Interviewer: One leucine on the Mini-circle protein of Actinomycetes has a nanobody's framework and binding loops gathered around it. Both chains are numbered sequentially, without an antibody scheme.

The target is: MPAEKSVLLDVLDGLRDSIAGKLDGVPEPQVRTAGVASGTNLLGLIKHLTYVERFYFLGEPITNLNRTLRPTRTETVDGILAGYREAIEESNRVIGSWRDLDEHRWTLVHMIEETGRHAGHADILREQIDGATGR

The starting nanobody is: EVQLVESGGGLVQPGGSLTLSCAASGFTVRFFLMAWYRQAPGKKRELVAYIYPPAYPYYMKSVKGRFTISRDNAKNSVYLQMNSLRAEDTAVYYCAAQNPGVPEFYWGQGTLVTVSS

In silico complex, binder last:
């Protein structure tokens, strides 16, 4: 039976891959266009998760809460995705350094929860854009 | 309907303490980012502290060590314990809430804190 940390990290990695993959083949401007009145958009979800990864695993405070959810005009899809992959790589090094899970379990479980919730948001936003299901 | 109702503001001497409360309805504070902002006369509203779910607090540098944000899930409420108060802490304090990942913010009406001799 795999260790608890390995199981939780495998679930998190699967979700990280799933949400990033929802941007594949989505053109501008749809990739950054709000699909709902609250302003939620595919690229904005990746930008948000990048800040949250760095907050939870790297201890980097979020000091401008209003700016984490909206891509700027100069931020590119490739740039935001690269930032997400970099945050994941750094986060995984920190997770790998944990001697035990006890004090870290809440963080890992909550990150799974938040990434999974946003992967579901991304699924719906992607379907709104091109009607694709099951891809 | 989302509502945030602040209470506990008042007049206090420098070095004193005060506890602000924020009662929430229409959502569960456990799952939201809950924050305190403040606005001094003639200044922009500024972040003071937040608690990111489930229980991760952060503080602006000028209040760290003096202020504590906390949550009571049973009362669906968030608190700001303010100790060692200074004249510079005089402001209207606002409770704010955000569903993580959703850009929309909800705001209370504010409660006035005055720190003076």
């Amino acid at each position: 039976m795999p260790a608890e940390k390995s199981v939780l990290l495998d679930v998190l990695d699967g979700l990280r891959d799933s949400i990033a993959g929802k941007l594949d083949g989505v053109p501008e401007p749809q990739v950054r266009t709000a699909g709902v009145a609250s302003g939620t958009n595919l690229l904005g979800l990746i930008k948000h998760l990048t800040y949250v990864e760095r907050f939870y695993f790297l201890g980097e405070p979020i000091t401008n809460l209003n700016r984490t959810l909206r891509p700027t005009r100069t931020e590119t899809v490739d740039g935001i995705l690269a930032g997400y992959r970099e945050a994941i790589e750094e986060s995984n090094r920190v997770i790998g350094s944990w001697r035990d899970l006890d004090e870290h379990r809440w963080t890992l479980v909550h990150m799974i929860e938040e990434t999974g919730r946003h992967a579901g948001h991304a699924d719906i936003l992607r379907e709104q854009i091109d009607g694709a299901t099951g891809r | 309907e989302v509502q945030l109702v602040e209470s506990g503001g008042g007049l206090v001497q420098p070095g004193g303490s005060l506890t602000l409360s924020c009662a929430a309805s229409g959502f569960t504070v456990r799952f939201f980012l809950m924050a305190w902002y403040r606005q001094a006369p003639g200044k922009k509203r500024e972040l003071v502290a937040y608690i990111y779910p489930p229980a991760y607090p952060y503080y602006m540098k000028s209040v760290k060590g003096r202020f504590t944000i906390s949550r009571d899930n049973a009362k669906n409420s968030v608190y700001l314990q303010m100790n060692s108060l200074r004249a510079e802490d005089t402001a209207v304090y606002y409770c704010a809430a955000q569903n993580p990942g959703v850009p929309e913010f909800y705001w209370g009406q504010g409660t006035l804190v005055t720190v003076s001799s």

What surrounds that leucine?

Designer: It is target L65, and the site also includes an aromatic patch at F55 and Y56 and polar residues such as H48, E114 and R117. The structures and binding effects we discuss are all inferred by computation, not measured.

Interviewer: What do the binder edits Y56→I and G101→E do to the start?

Designer: The mutant ranks lower, so the start remains the current lead. Binder Y56 in CDR2 rests on the aromatic patch, and G101 in CDR3 makes a backbone hydrogen bond to target H48. No reliable pose emerges for the mutant, though glutamate may be awkward so near target E114.

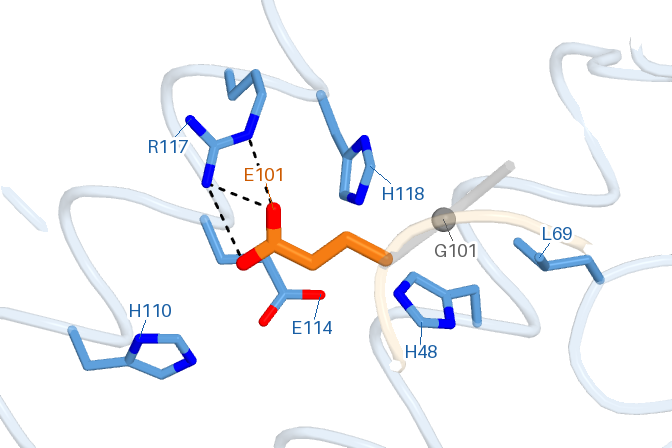
G101→E near target H48, E114 and R117, with the old side chain gray, the new one orange and target residues blue. Each close-up shows one of several predicted models, with close polar atoms joined by dashes; the text goes by what most predictions agree on, which may be fewer bonds.

Interviewer: And Y56→L with F105→L?

Designer: That ranks far higher and becomes the current lead. Binder L56 keeps the aromatic patch and trades tyrosine's hydrogen bond to target T107 for packing against W106. In CDR3, position 105 shifts from target L65 to N66. Binder L47 also gains target T63, and binder Q98 bonds to the L65 backbone. Smaller hydrophobic side chains may let the surfaces settle together, but neither edit can be credited alone.

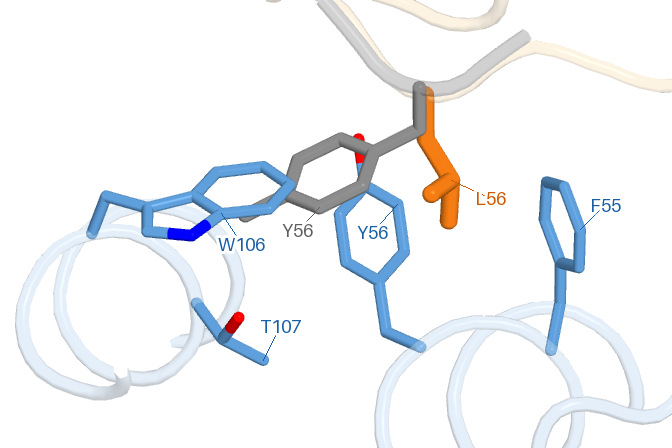
Y56→L beside target F55, Y56, W106 and T107.

Interviewer: With both leucines kept, what about V102→R and P103→A in CDR3?

Designer: It ranks far lower. Arginine packs against target S38, which valine only grazes. Alanine keeps target L69 but loses proline's contacts with G39 and R70. The lost packing could matter, as could placing a bulky positive charge near target R70.

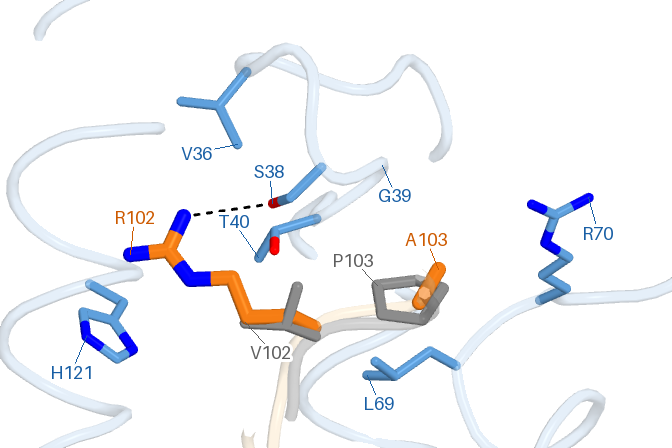
V102→R and P103→A with target S38, G39, L69 and R70.

Interviewer: How do Y52→F and Y58→R fare in CDR2?

Designer: They rank far lower, and the pose is uncertain. In the current lead, binder Y52 nestles against target V52, F55 and Y56 and hydrogen-bonds to E114, while binder Y58 lies on target P61 and T63. Phenylalanine lacks the bonding hydroxyl and arginine lacks the ring, so either could be responsible.

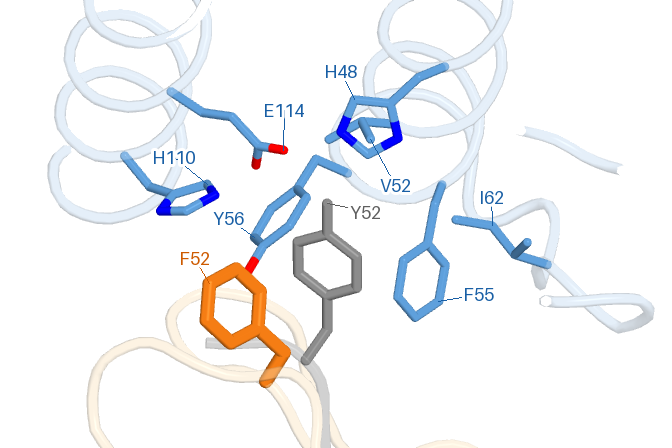
Y52→F laid onto the earlier pose, among target V52, F55, Y56 and E114.

Interviewer: Suppose Q98→F accompanies V102→R.

Designer: This CDR3 pair ranks far lower, with no dependable placement. Phenylalanine's side chain cannot replace glutamine's hydrogen bond to the target L65 backbone. Arginine again replaces a valine that only brushes the target, and it may be a liability in its own right.

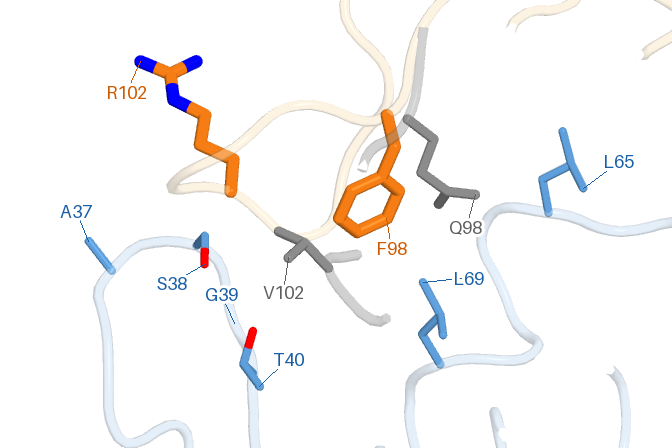
Q98→F and V102→R laid onto the earlier pose, near target S38, T40, L65 and L69.

Interviewer: What happens with N99→D and L105→S?

Designer: The mutant ranks far lower. Binder N99 in CDR3 lightly touches target R117, and L105 leans on target N66. Aspartate might seem a natural partner for arginine, but there is no trustworthy pose to support that pairing, and serine gives up most of leucine's packing surface.

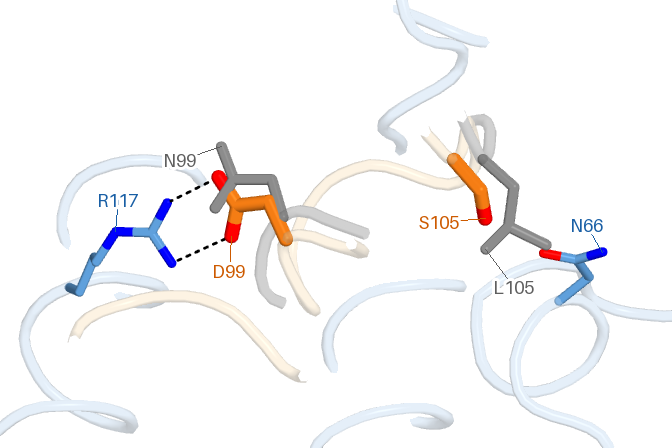
N99→D and L105→S with target N66 and R117.

Interviewer: And L56→K together with Y58→N?

Designer: These rank far lower too. Lysine still lies along the target's aromatic patch but loses W106. Asparagine only skims target F55 and P61, where tyrosine covers P61 and T63, and binder Y50 loses target L65. Polar replacements seem to thin out CDR2's hydrophobic packing.

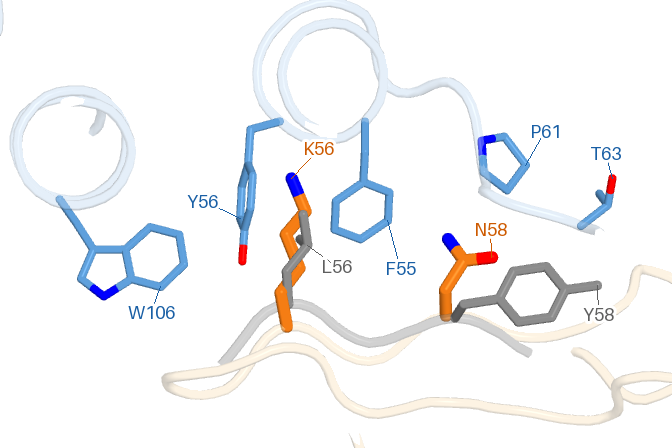
L56→K and Y58→N beside target F55, Y56, P61, T63 and W106.

Interviewer: Where does Y52→V with L105→H land?

Designer: It ranks far lower than the current lead, and its contacts cannot be read reliably. Valine is probably too short to fill tyrosine's place at the aromatic patch, and its side chain cannot bond to target E114. Histidine also puts a polar ring where leucine meets target N66.

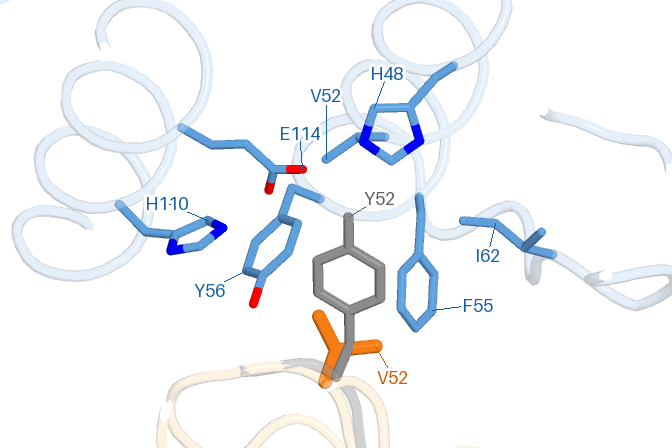
Y52→V laid onto the earlier pose, with target V52, F55, Y56 and E114.

Interviewer: What about Y58→N and P103→L?

Designer: That combination ranks far lower, without a settled pose. It removes the ring lying on target P61 and T63, and puts a longer, branched side chain where proline meets target G39, L69 and R70. Lost packing and crowding are both plausible.

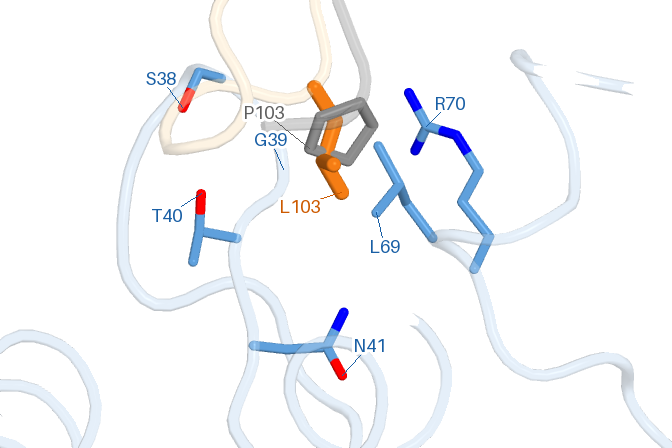
P103→L laid onto the earlier pose, near target G39, L69 and R70.

Interviewer: How about A35→S in CDR1 and E104→Y in CDR3?

Designer: The mutant ranks lower. Serine loses alanine's faint touch on target L65, and tyrosine, like glutamate, only grazes target S38. Binder P103 gains packing on target T40 and a backbone bond to R70, while binder Q98 loses its bond to L65. That exchange may be unfavorable, but the edited residues' own contacts explain little.

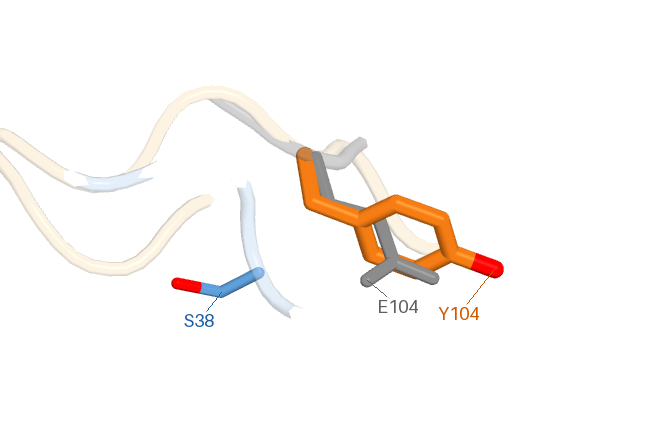
E104→Y next to target S38.

Interviewer: What comes of Y52→T and Y58→S?

Designer: They rank far lower, and the nanobody sits differently. Threonine meets target G59 instead of the aromatic patch and E114, while serine leaves target P61 and T63 and finds no steady partner. This suggests that one or both tyrosines help set the orientation.

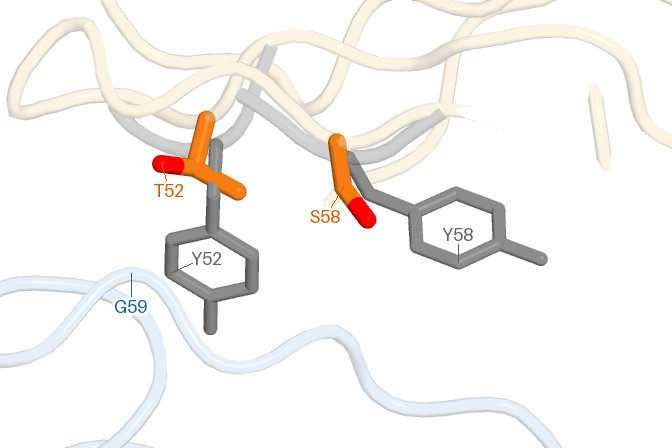
Y52→T and Y58→S with target G59, the old binder laid onto the new pose.

Interviewer: And P57→M in CDR2 with P103→G?

Designer: This mutant ranks higher and takes over as the current lead. Methionine, like proline, merely brushes target F55, and glycine trades proline's packing for light touches on target S38 and L69. The gains lie elsewhere: binder Y52 adds a hydrogen bond to target H48 and a backbone bond to target Y56, and the V102 backbone bonds to target T40. Removing proline's constraint may let the loops adjust, though the two edits' shares are unknown.

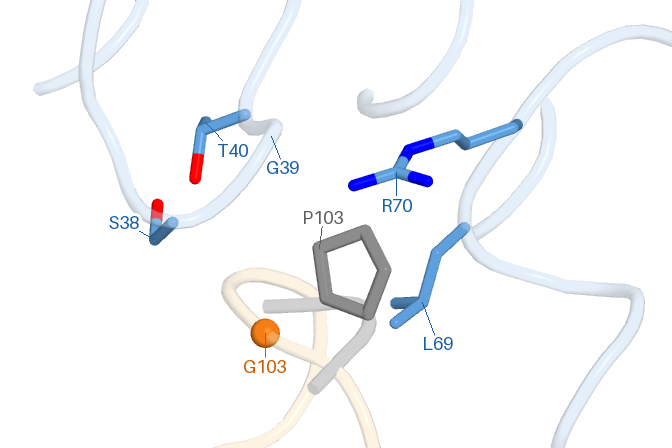
P103→G beside target S38, G39, T40, L69 and R70.

Interviewer: Carrying those forward, what do A35→S and Y50→D do?

Designer: They rank far lower and leave the pose unresolved. Binder A35 has no steady contact, but Y50 in CDR2 packs against target F55, I62 and L65 and bonds to the I62 backbone. A short, charged aspartate probably suits that greasy surface poorly, although A35→S may contribute.

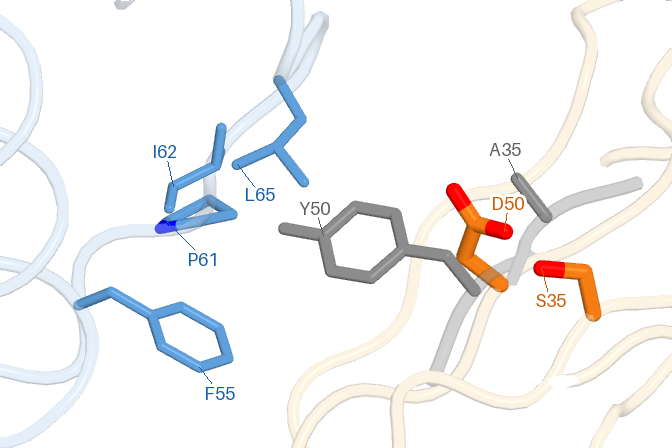
Y50→D and A35→S with target F55, P61, I62 and L65.

Interviewer: How does Y52→L with P100→L compare?

Designer: It ranks far lower, with no convincing pose. Leucine cannot supply the side-chain bonds that binder Y52 makes to target H48 and E114. In CDR3, P100 bonds through its backbone to target R117, an arrangement that may depend on proline's shape.

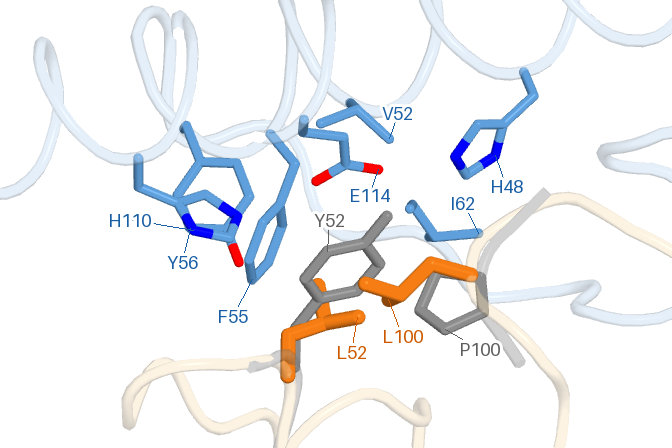
Y52→L and P100→L with target H48, F55, Y56 and E114.

Interviewer: What about Y58→H and N99→L?

Designer: The pair ranks far lower, and its placement is unclear. Histidine offers target P61 and T63 a smaller, more polar ring. Binder N99 hydrogen-bonds to target R117 in the current lead, which leucine's side chain cannot do. Either loss could count.

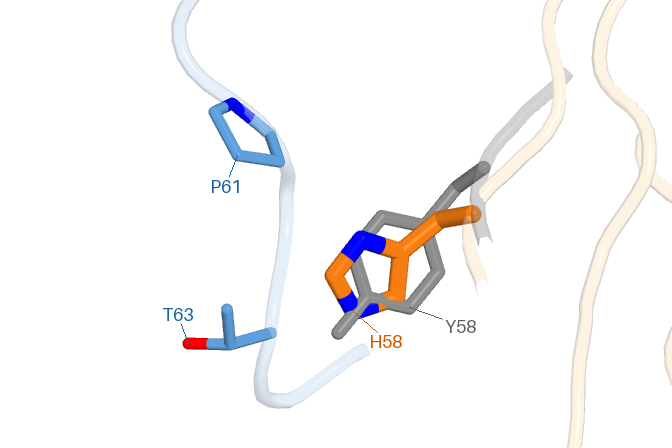
Y58→H beside target P61 and T63.

Interviewer: And N99→D with G101→L?

Designer: This ranks far lower. Aspartate loses the bond to target R117 despite its opposite charge. Leucine packs against target R117, H118 and H121 in place of glycine's backbone bond to H48. Meanwhile binder Y52 loses its bonds to target H48 and Y56 and its packing on E114, so the added bulk may disturb the neighboring loop.

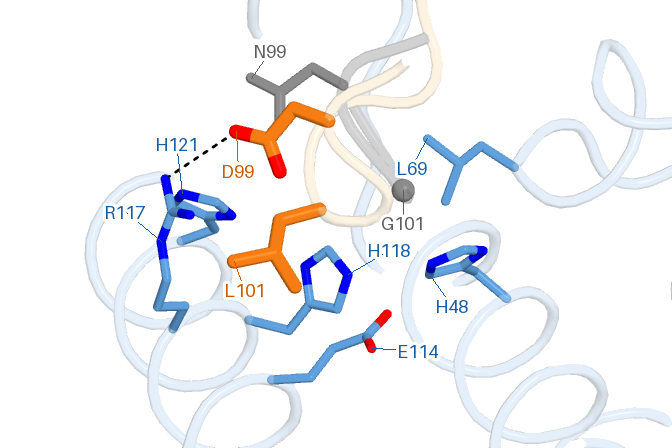
G101→L and N99→D among target H48, R117, H118 and H121.

Interviewer: Where do P100→H and L105→Q fall?

Designer: They rank far lower, with no reliable pose to inspect. Histidine may reshape the backbone that bonds to target R117. Binder L105 rests on target L65 in the current lead, and polar glutamine is probably a poorer partner there.

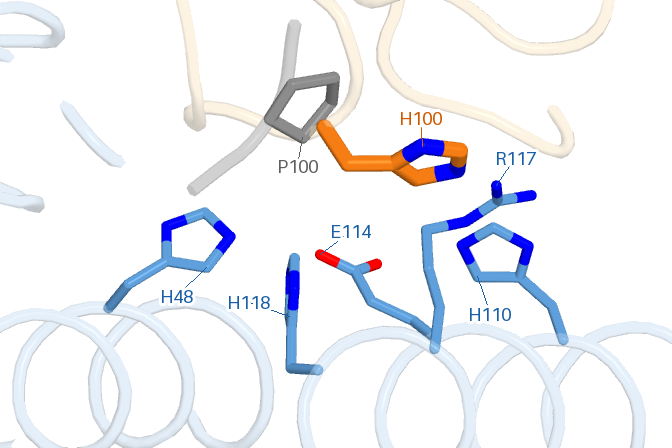
P100→H near target H48, E114, R117 and H118.

Interviewer: What do L33→F and Y50→F give?

Designer: A mutant that ranks far lower, its pose in doubt. Binder L33 in CDR1 and Y50 both press on target L65. Phenylalanine may crowd position 33, and at 50 it lacks the hydroxyl for bonding to the target I62 backbone.

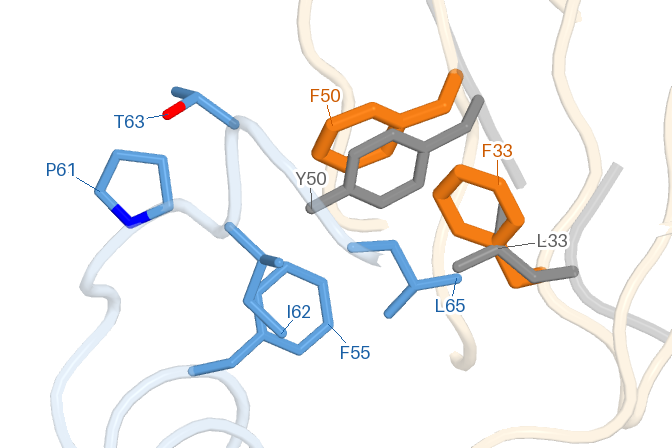
Y50→F and L33→F with target F55, I62 and L65.

Interviewer: Which design ranks highest overall?

Designer: The one carrying Y56→L, P57→M, P103→G and F105→L. It ranks far higher than the start, and its interface is predicted with confidence.

Its sequence is: EVQLVESGGGLVQPGGSLTLSCAASGFTVRFFLMAWYRQAPGKKRELVAYIYPPALMYYMKSVKGRFTISRDNAKNSVYLQMNSLRAEDTAVYYCAAQNPGVGELYWGQGTLVTVSS

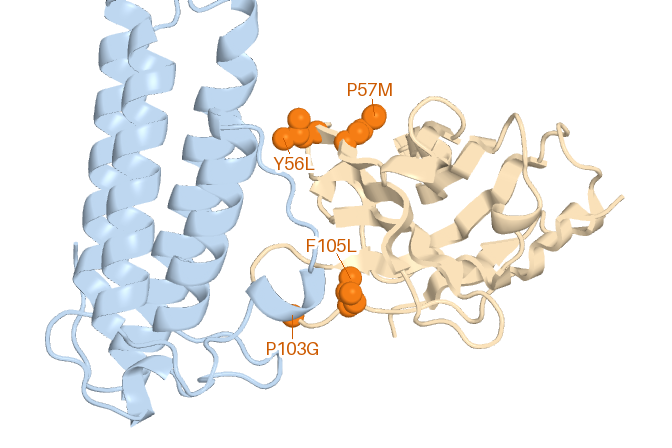
The whole final complex, target pale blue and binder pale orange, with side chains that differ from the start as orange spheres.

Interviewer: So what does this target want from a binder?

Designer: The predictions favor tyrosines in CDR2. Binder Y50 packs on target F55 and L65 and bonds to the I62 backbone, binder Y52 links the aromatic patch to target H48 and E114, and binder Y58 covers target P61 and T63. Beside them, binder P53 and P54 engage target H110. Leucines are favored at binder 33, 47 and 105 around target L65, and at 56 on the aromatic patch.

In CDR3, they favor polar contacts: Q98 to the target L65 backbone, N99 to target R117, a salt bridge from E104 to target R70, and backbone bonds from P100, G101 and V102. Glycine at 103 is favored in combination with methionine at 57.

They argue against replacing those tyrosines, enlarging binder G101, or introducing arginine at 102, aspartate at 99 or polar side chains at 56 and 105. Because the edits come in pairs, each single-position preference remains an inference.